# Shaping a minibinder against a VOC domain protein

The target, a VOC domain-containing protein from Actinomycetes: MTPPFVFMDLRTADVGASRRFYTELFDWTVADVPAGPAAVPMFVDTDGPWGGFTELAGDDDRRPQWIPYATVTGLEDTTKRAIRLGASIVRPRVDLPVGSVIVIQDPAGATIALWEPAAPSSTS

The starting 65-residue minibinder: GLTPEQRRYVEEFKRSLREFLEESGDKADPALVEYIKRLLEKPPDDPELIHQNAKFELAVLERQQ

Predicted starting complex, target first:
Amino acid sequence: MTPPFVFMDLRTADVGASRRFYTELFDWTVADVPAGPAAVPMFVDTDGPWGGFTELAGDDDRRPQWIPYATVTGLEDTTKRAIRLGASIVRPRVDLPVGSVIVIQDPAGATIALWEPAAPSSTS
Amino acid sequence: GLTPEQRRYVEEFKRSLREFLEESGDKADPALVEYIKRLLEKPPDDPELIHQNAKFELAVLERQQ
Repeated sequence: MTPPFVFMDLRTADVGASRRFYTELFDWTVADVPAGPAAVPMFVDTDGPWGGFTELAGDDDRRPQWIPYATVTGLEDTTKRAIRLGASIVRPRVDLPVGSVIVIQDPAGATIALWEPAAPSSTS
Repeated sequence: GLTPEQRRYVEEFKRSLREFLEESGDKADPALVEYIKRLLEKPPDDPELIHQNAKFELAVLERQQ
């Protein structure tokens, strides 16, 4: 069984410091990748980008942390189960052409994103 | 296969990747370049294109939040 994580968001008050730390500790690679109007830094490997950087503003109440994205099937149902288990919604559902995401906090305070990729259709 | 909307989204994604290679490919990380070339070689209806596009879109979304 492989872990269900498809993307990692690193929230940090200092992108440069975090970038230096992880690239030196693990020999991870950070590269600029195309993202909208400009290139942005992401952690990459031979299978492509796997994590990004989110800079926390000085008045941001969120703690520096890694936010894993877990792939789910049935985002609405999974979210209902999470709430029954004691989760709270930190960021409401966002729908994109490529999939849908909701960010929750578990009952002990850890944050995770639930990601449902768009269901591809067969075409001939 | 992909819906018409998904197909248009993937076509725009592949266009942006081609532009990146043209403008920055000589300076870009070699592993990233090879990854992009593999994506560009995939059939236009390959669902893997949606899955890989998502990684880029998630980085943009998170930076805007």

The binder's third helix lay across target strands bearing Phe7, Met42, Tyr69 and Trp115, near the charged Asp9, Arg11 and Arg91. Its other helices reached the target loops around Pro34, Thr46 and Val98. All structures and binding outcomes here were computed, with no measured affinities behind them.

## Around the target's Val98 and the central strands

The first candidate, N53Q, lengthened an amide resting on target Val98. Predicted binding was essentially unchanged, and the starting design stayed. Glutamine kept the contact, suggesting that either length fit.

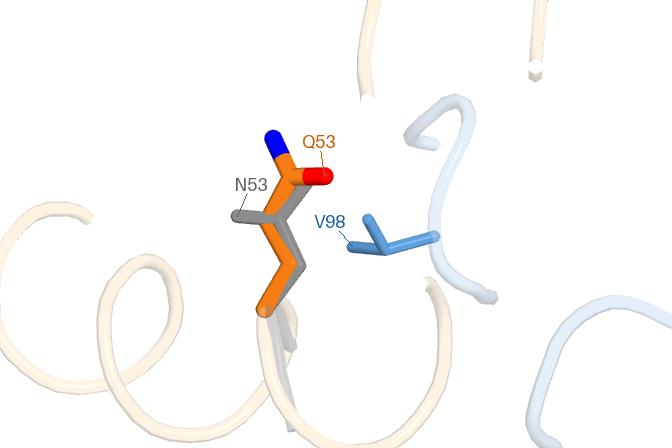
N53Q beside target Val98, with the old side chain gray, the new one orange and target residues blue. Here and below, any dashes link polar atoms that lie close in one sampled model; the description keeps to bonds found in a majority of the models.

I50V shortened another side chain touching target Val98. It was predicted to bind worse. Valine still reached Val98, but perhaps buried less nonpolar surface.

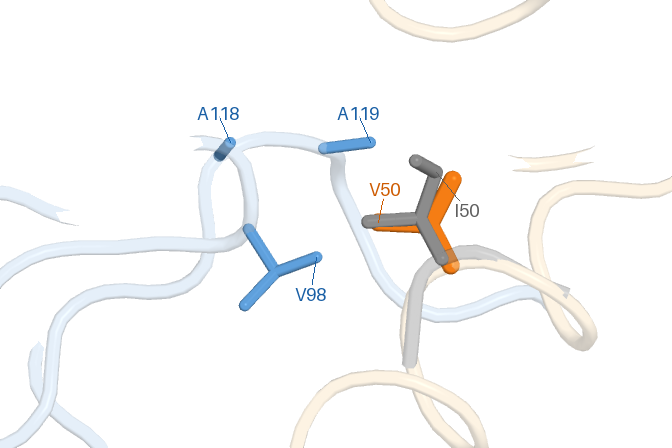
I50V with target Val98, Ala118 and Ala119.

Next came L2Q + K55E + L58I. Binder Leu2 had no lasting contact, Lys55 grazed target residues including Asp47, and Leu58 sat against target Phe7, Tyr69 and Trp115. The candidate ranked far lower, and no reliable bound arrangement emerged. An acid near Asp47 or altered branching at 58 might have been responsible.

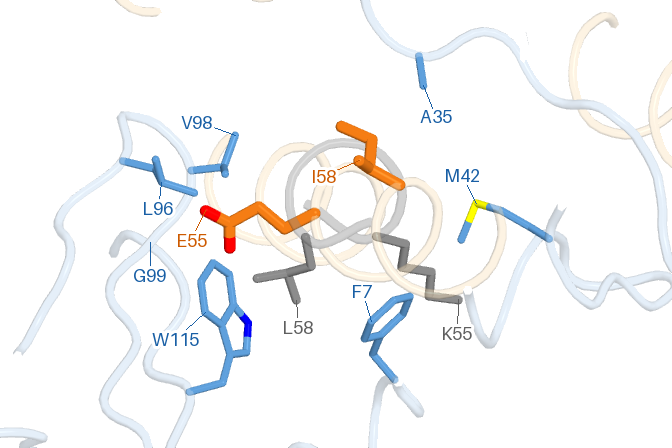
K55E + L58I laid onto the earlier design's pose, with target Phe7, Met42 and Trp115.

A31I + I50V + N53Q combined the two replacements beside target Val98 with one at binder Ala31, which touched target Thr46. This was predicted to improve binding and became the best design so far. Ile31 reached target Thr29 and Asp45, while binder Leu32 gained target Ala31. Since neither companion had helped alone, the larger side chain at 31 was the likeliest contributor, though it was never tested separately.

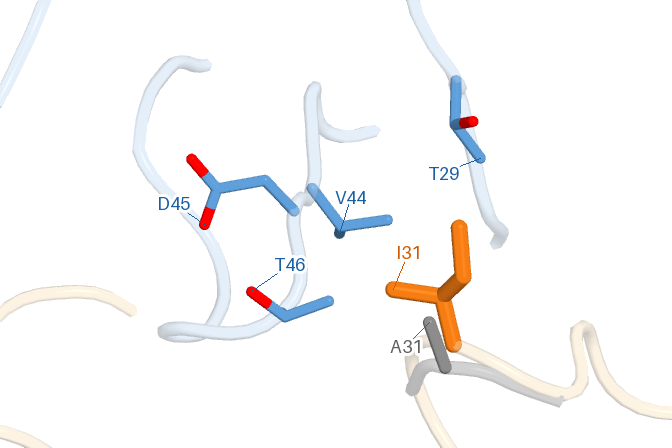
A31I with target Thr29, Val44, Asp45 and Thr46.

In G1S + E57I + A59G, binder Gly1 had brushed target Pro120 and Ser121, Glu57 had leaned on target Val98, and Ala59 on target Phe7 and Met42. The combination was predicted to bind far worse. The binder shifted, Ile57 met target Leu96, and Gly59 kept only faint contact. Glycine removes a methyl group and favors helices less, and either could have mattered.

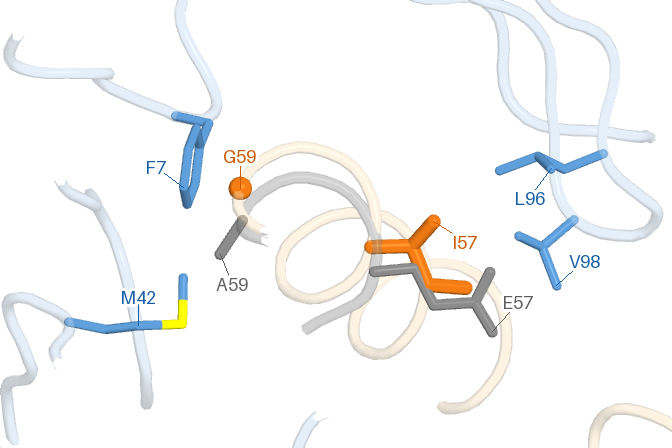
A59G + E57I with target Phe7, Met42, Leu96 and Val98.

G1S + A54G + E57I placed the glycine instead at binder Ala54, which lay against target Val98 and Trp115. It ranked lower. Gly54 scarcely reached either, while Ile57 stayed on Val98. The milder setback hinted that Ala59 mattered more than Ala54, although the shared replacements could have contributed to both losses.

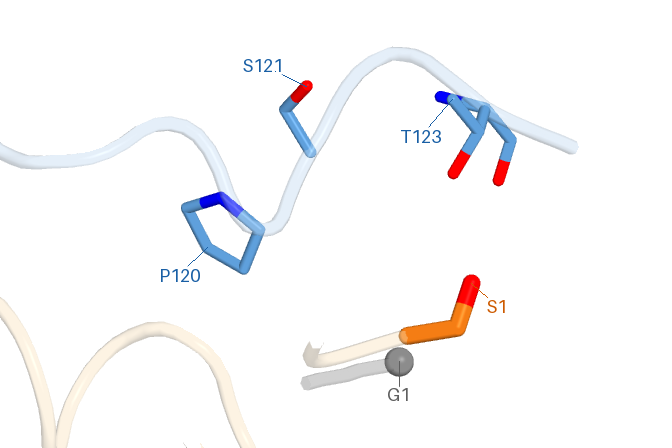
G1S with target Pro120, Ser121 and Thr123.

## The charged patch and the Pro34 loop

E62A removed a glutamate that formed salt bridges with target Arg11 and Arg91 and hydrogen-bonded to target Tyr69, while lying close to target Asp9. The replacement was predicted to boost binding and was carried forward. Alanine rested on Asp9, and its backbone hydrogen-bonded to Arg11. Relief from repulsion between the two acids apparently outweighed the lost salt bridges.

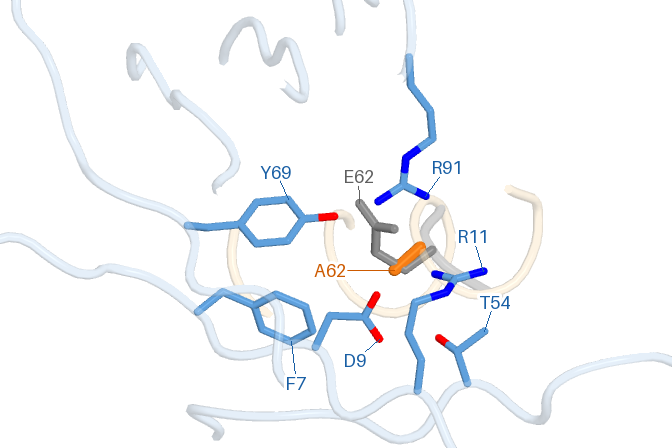
E62A with target Asp9, Arg11, Tyr69 and Arg91.

F20W enlarged the aromatic ring lying on target Pro34. This candidate ranked higher, becoming the best design so far. Tryptophan kept that partner, and binder His51 gained a hydrogen bond to the backbone of target Pro120. Prolines stack well on aromatic faces, so the broader ring plausibly covered Pro34 better.

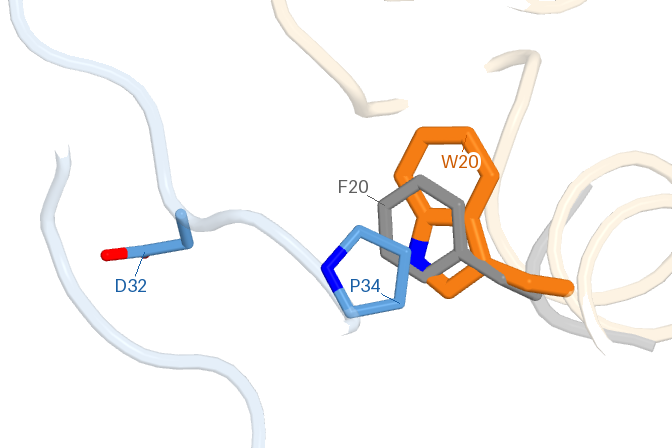
F20W with target Asp32 and Pro34.

## Along the third helix and beside the Asp47 loop

L58K put a charge where leucine had nestled among target Val6, Phe7, Tyr69 and Trp115. It was predicted to impair binding. Lysine retained the aromatic neighbors but lost Val6, and its charge probably suited this oily pocket poorly.

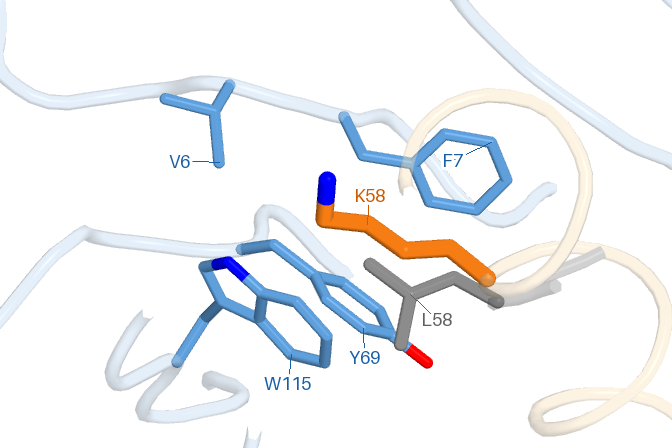
L58K with target Val6, Phe7, Tyr69 and Trp115.

E57S trimmed the glutamate lying against target Val98. The resulting candidate was predicted to bind worse. Serine hardly reached Val98, and binder Ala54 lost that contact too. Glutamate may have offered both a useful carbon stem and better helix support than serine or the earlier isoleucine.

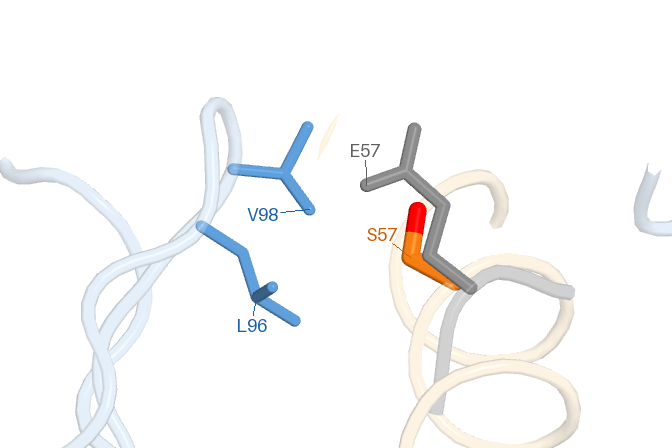
E57S with target Leu96 and Val98.

L61F introduced a ring where leucine touched target Val94. It ranked about level and was not kept. Phenylalanine additionally reached target Tyr69, Arg91, Val101 and Val103, but binder Ala54 and Gln65 lost contacts, possibly cancelling the gain.

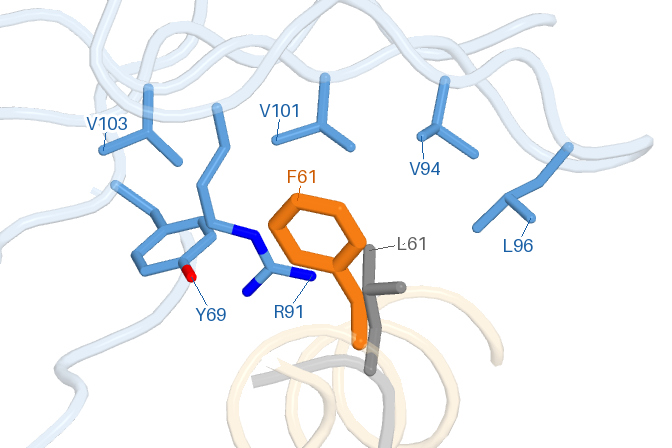
L61F with target Tyr69, Arg91, Val94, Val101 and Val103.

Y35E replaced a second-helix tyrosine spread over target Asp47, Gly48 and Pro49. It was predicted to diminish binding sharply. Glutamate touched only Gly48. Losing the flat ring, and bringing an acid near Asp47, offered a likely explanation.

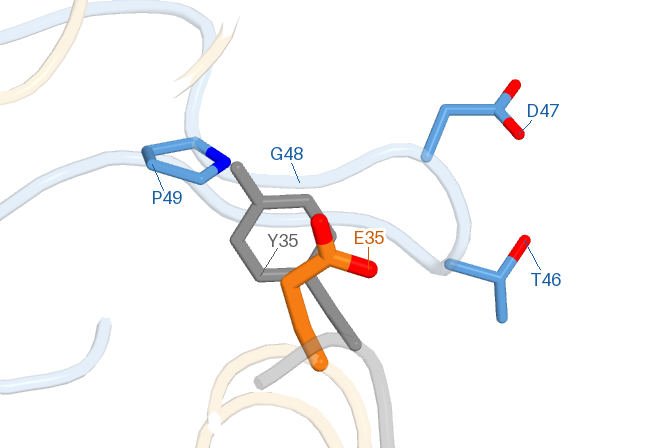
Y35E with target Thr46, Asp47, Gly48 and Pro49.

L61R returned to the leucine on target Val94. This candidate ranked far lower. Arginine moved to target Leu96, and binder Ala62 lost its hydrogen bond to target Arg11. Since phenylalanine had been tolerated, positive charge on a nonpolar patch near target Arg91 seemed a likelier problem than bulk.

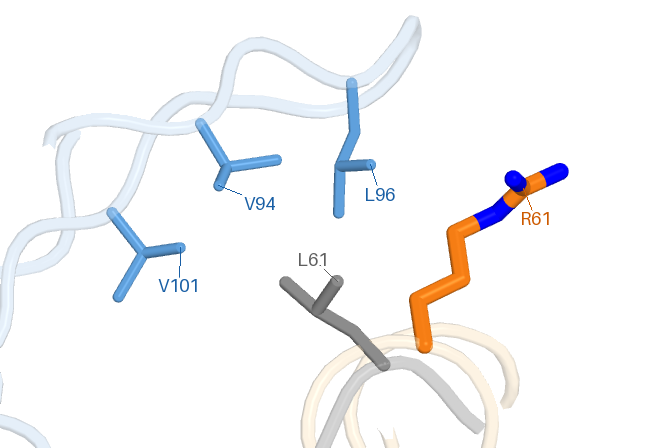
L61R with target Val94, Leu96 and Val101.

P47A changed a proline that only skimmed target Ala119 and Pro120. Predicted binding held roughly steady, and the proline stayed. Alanine was just as distant, suggesting a peripheral position.

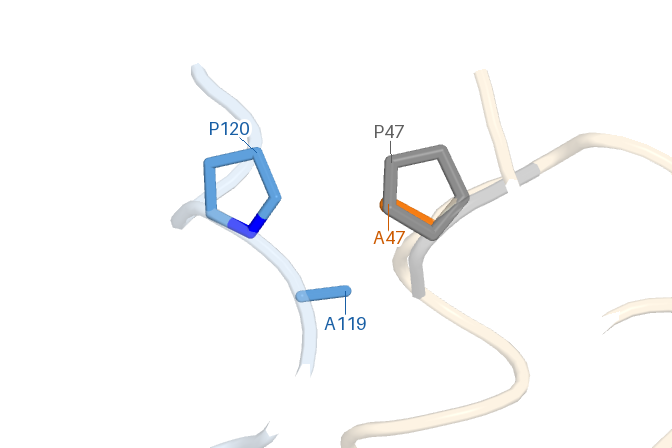
P47A with target Ala119 and Pro120.

## The central strands and their flanking loops

In L2F + A59S + V60R, binder Leu2 had grazed target Ala119, Ala59 had rested on target Phe7 and Met42, and Val60 on target Ala35. Together the replacements were predicted to bind much worse. Phe2 found no stable partner, Ser59 kept alanine's neighbors, and Arg60 made only glancing contact. A hydroxyl on a nonpolar surface or the lost valine packing could have been responsible.

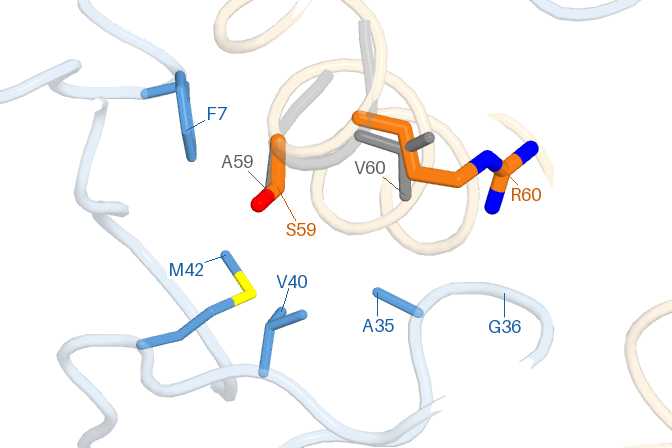
A59S + V60R with target Phe7, Ala35, Gly36 and Met42.

L32F + Q53M + Q65D altered a leucine on target Ala31 and Val33, a glutamine on target Val98, and the terminal glutamine, whose backbone bonded to target Arg11, Arg62 and Arg91. The candidate ranked far lower. Yet Phe32 added target Pro34 and Val44, Met53 kept Val98, and Asp65 formed salt bridges with those arginines. Binder Ile31 slipped from target Thr29 to Thr46, perhaps through crowding, but the contacts did not explain so large a drop.

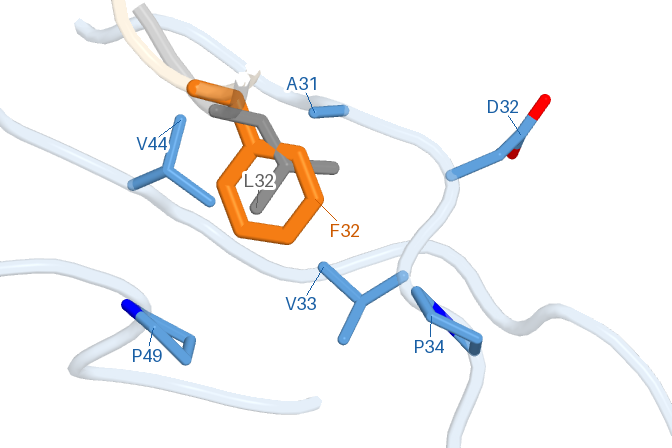
L32F with target Ala31, Val33, Pro34 and Val44.

L58M offered a flexible nonpolar chain to the pocket of target Val6, Phe7, Tyr69 and Trp115. It was predicted to impair binding. Methionine missed Tyr69, and binder Ala59 lost target Phe7. Taken with the lysine result, this suggested that the pocket favored leucine's shape as well as its oiliness.

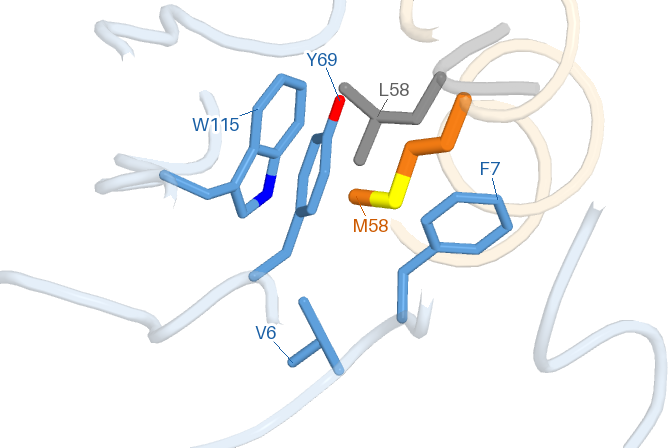
L58M with target Val6, Phe7, Tyr69 and Trp115.

L32I + H51F + A62E changed the leucine on target Ala31 and Val33, the histidine that touched target Pro117 and bonded to target Pro120's backbone, and the alanine on target Asp9. It was predicted to diminish binding greatly. Ile32 kept its partners, Phe51 moved to target Val6, and Glu62 again approached Asp9, now without salt bridges. Renewed repulsion plausibly contributed, given the earlier gain from E62A.

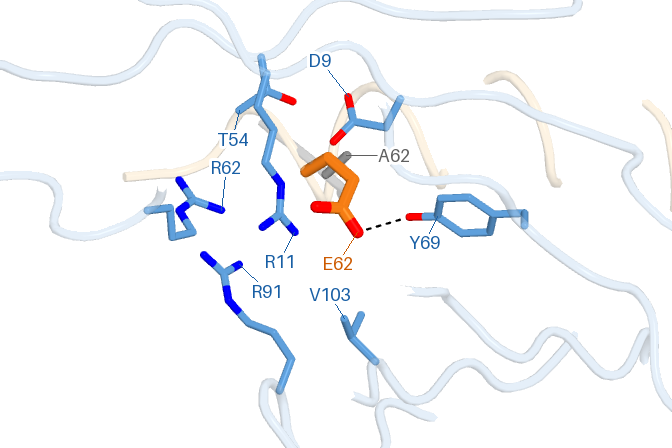
A62E with target Asp9, Arg11, Tyr69 and Arg91.

H51F then appeared alone, replacing the histidine beside target Pro117 and Pro120. It ranked lower. Phenylalanine again settled on target Val6, and binder Gln6 and Val50 lost their contacts with target Ala118 and Ala119. Histidine's hydrogen bond probably helped hold that loop. This smaller loss implied that L32I, A62E or both had deepened the preceding one.

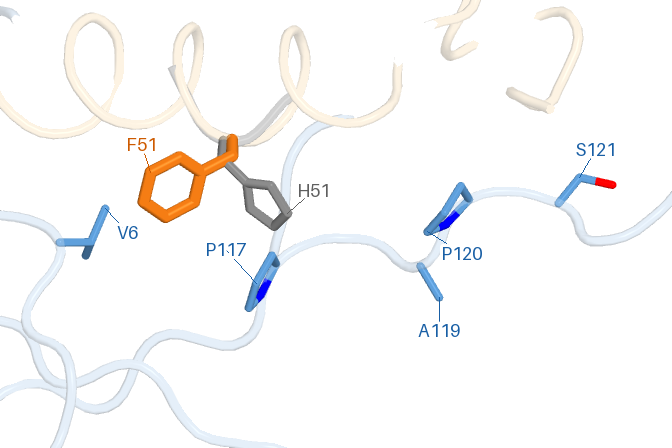
H51F with target Val6, Pro117, Ala119 and Pro120.

## What this target wants from a binder

The best design overall carried F20W + A31I + I50V + N53Q + E62A. It was predicted to bind far better than the start, with a confidently modelled interface.

Its sequence: GLTPEQRRYVEEFKRSLREWLEESGDKADPILVEYIKRLLEKPPDDPELVHQQAKFELAVLARQQ

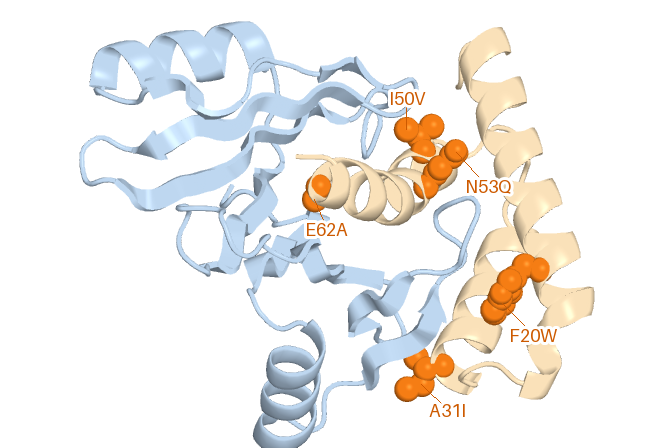
The final complex, with the target pale blue, the binder pale orange and side chains differing from the start as orange spheres.

At the center, the predictions favored binder Leu58 among target Val6, Phe7, Tyr69 and Trp115, and an uncharged, nonpolar residue at 61, either leucine or phenylalanine. Alanines at 54 and 59 looked worth keeping, though they were only changed in combinations. At binder position 62, alanine was preferred to an acid beside target Asp9.

Around the rim, they favored binder Trp20 on target Pro34, Tyr35 across target Asp47 to Pro49, Glu57 against target Val98, and a hydrogen-bonding His51 at target Pro120. A larger nonpolar residue at 31 probably helped too.

They disfavored positive charge at 58 or 61, an acid at 35 and, less certainly, glycine within the third helix. Extra contacts and salt bridges alone did not ensure better predicted binding.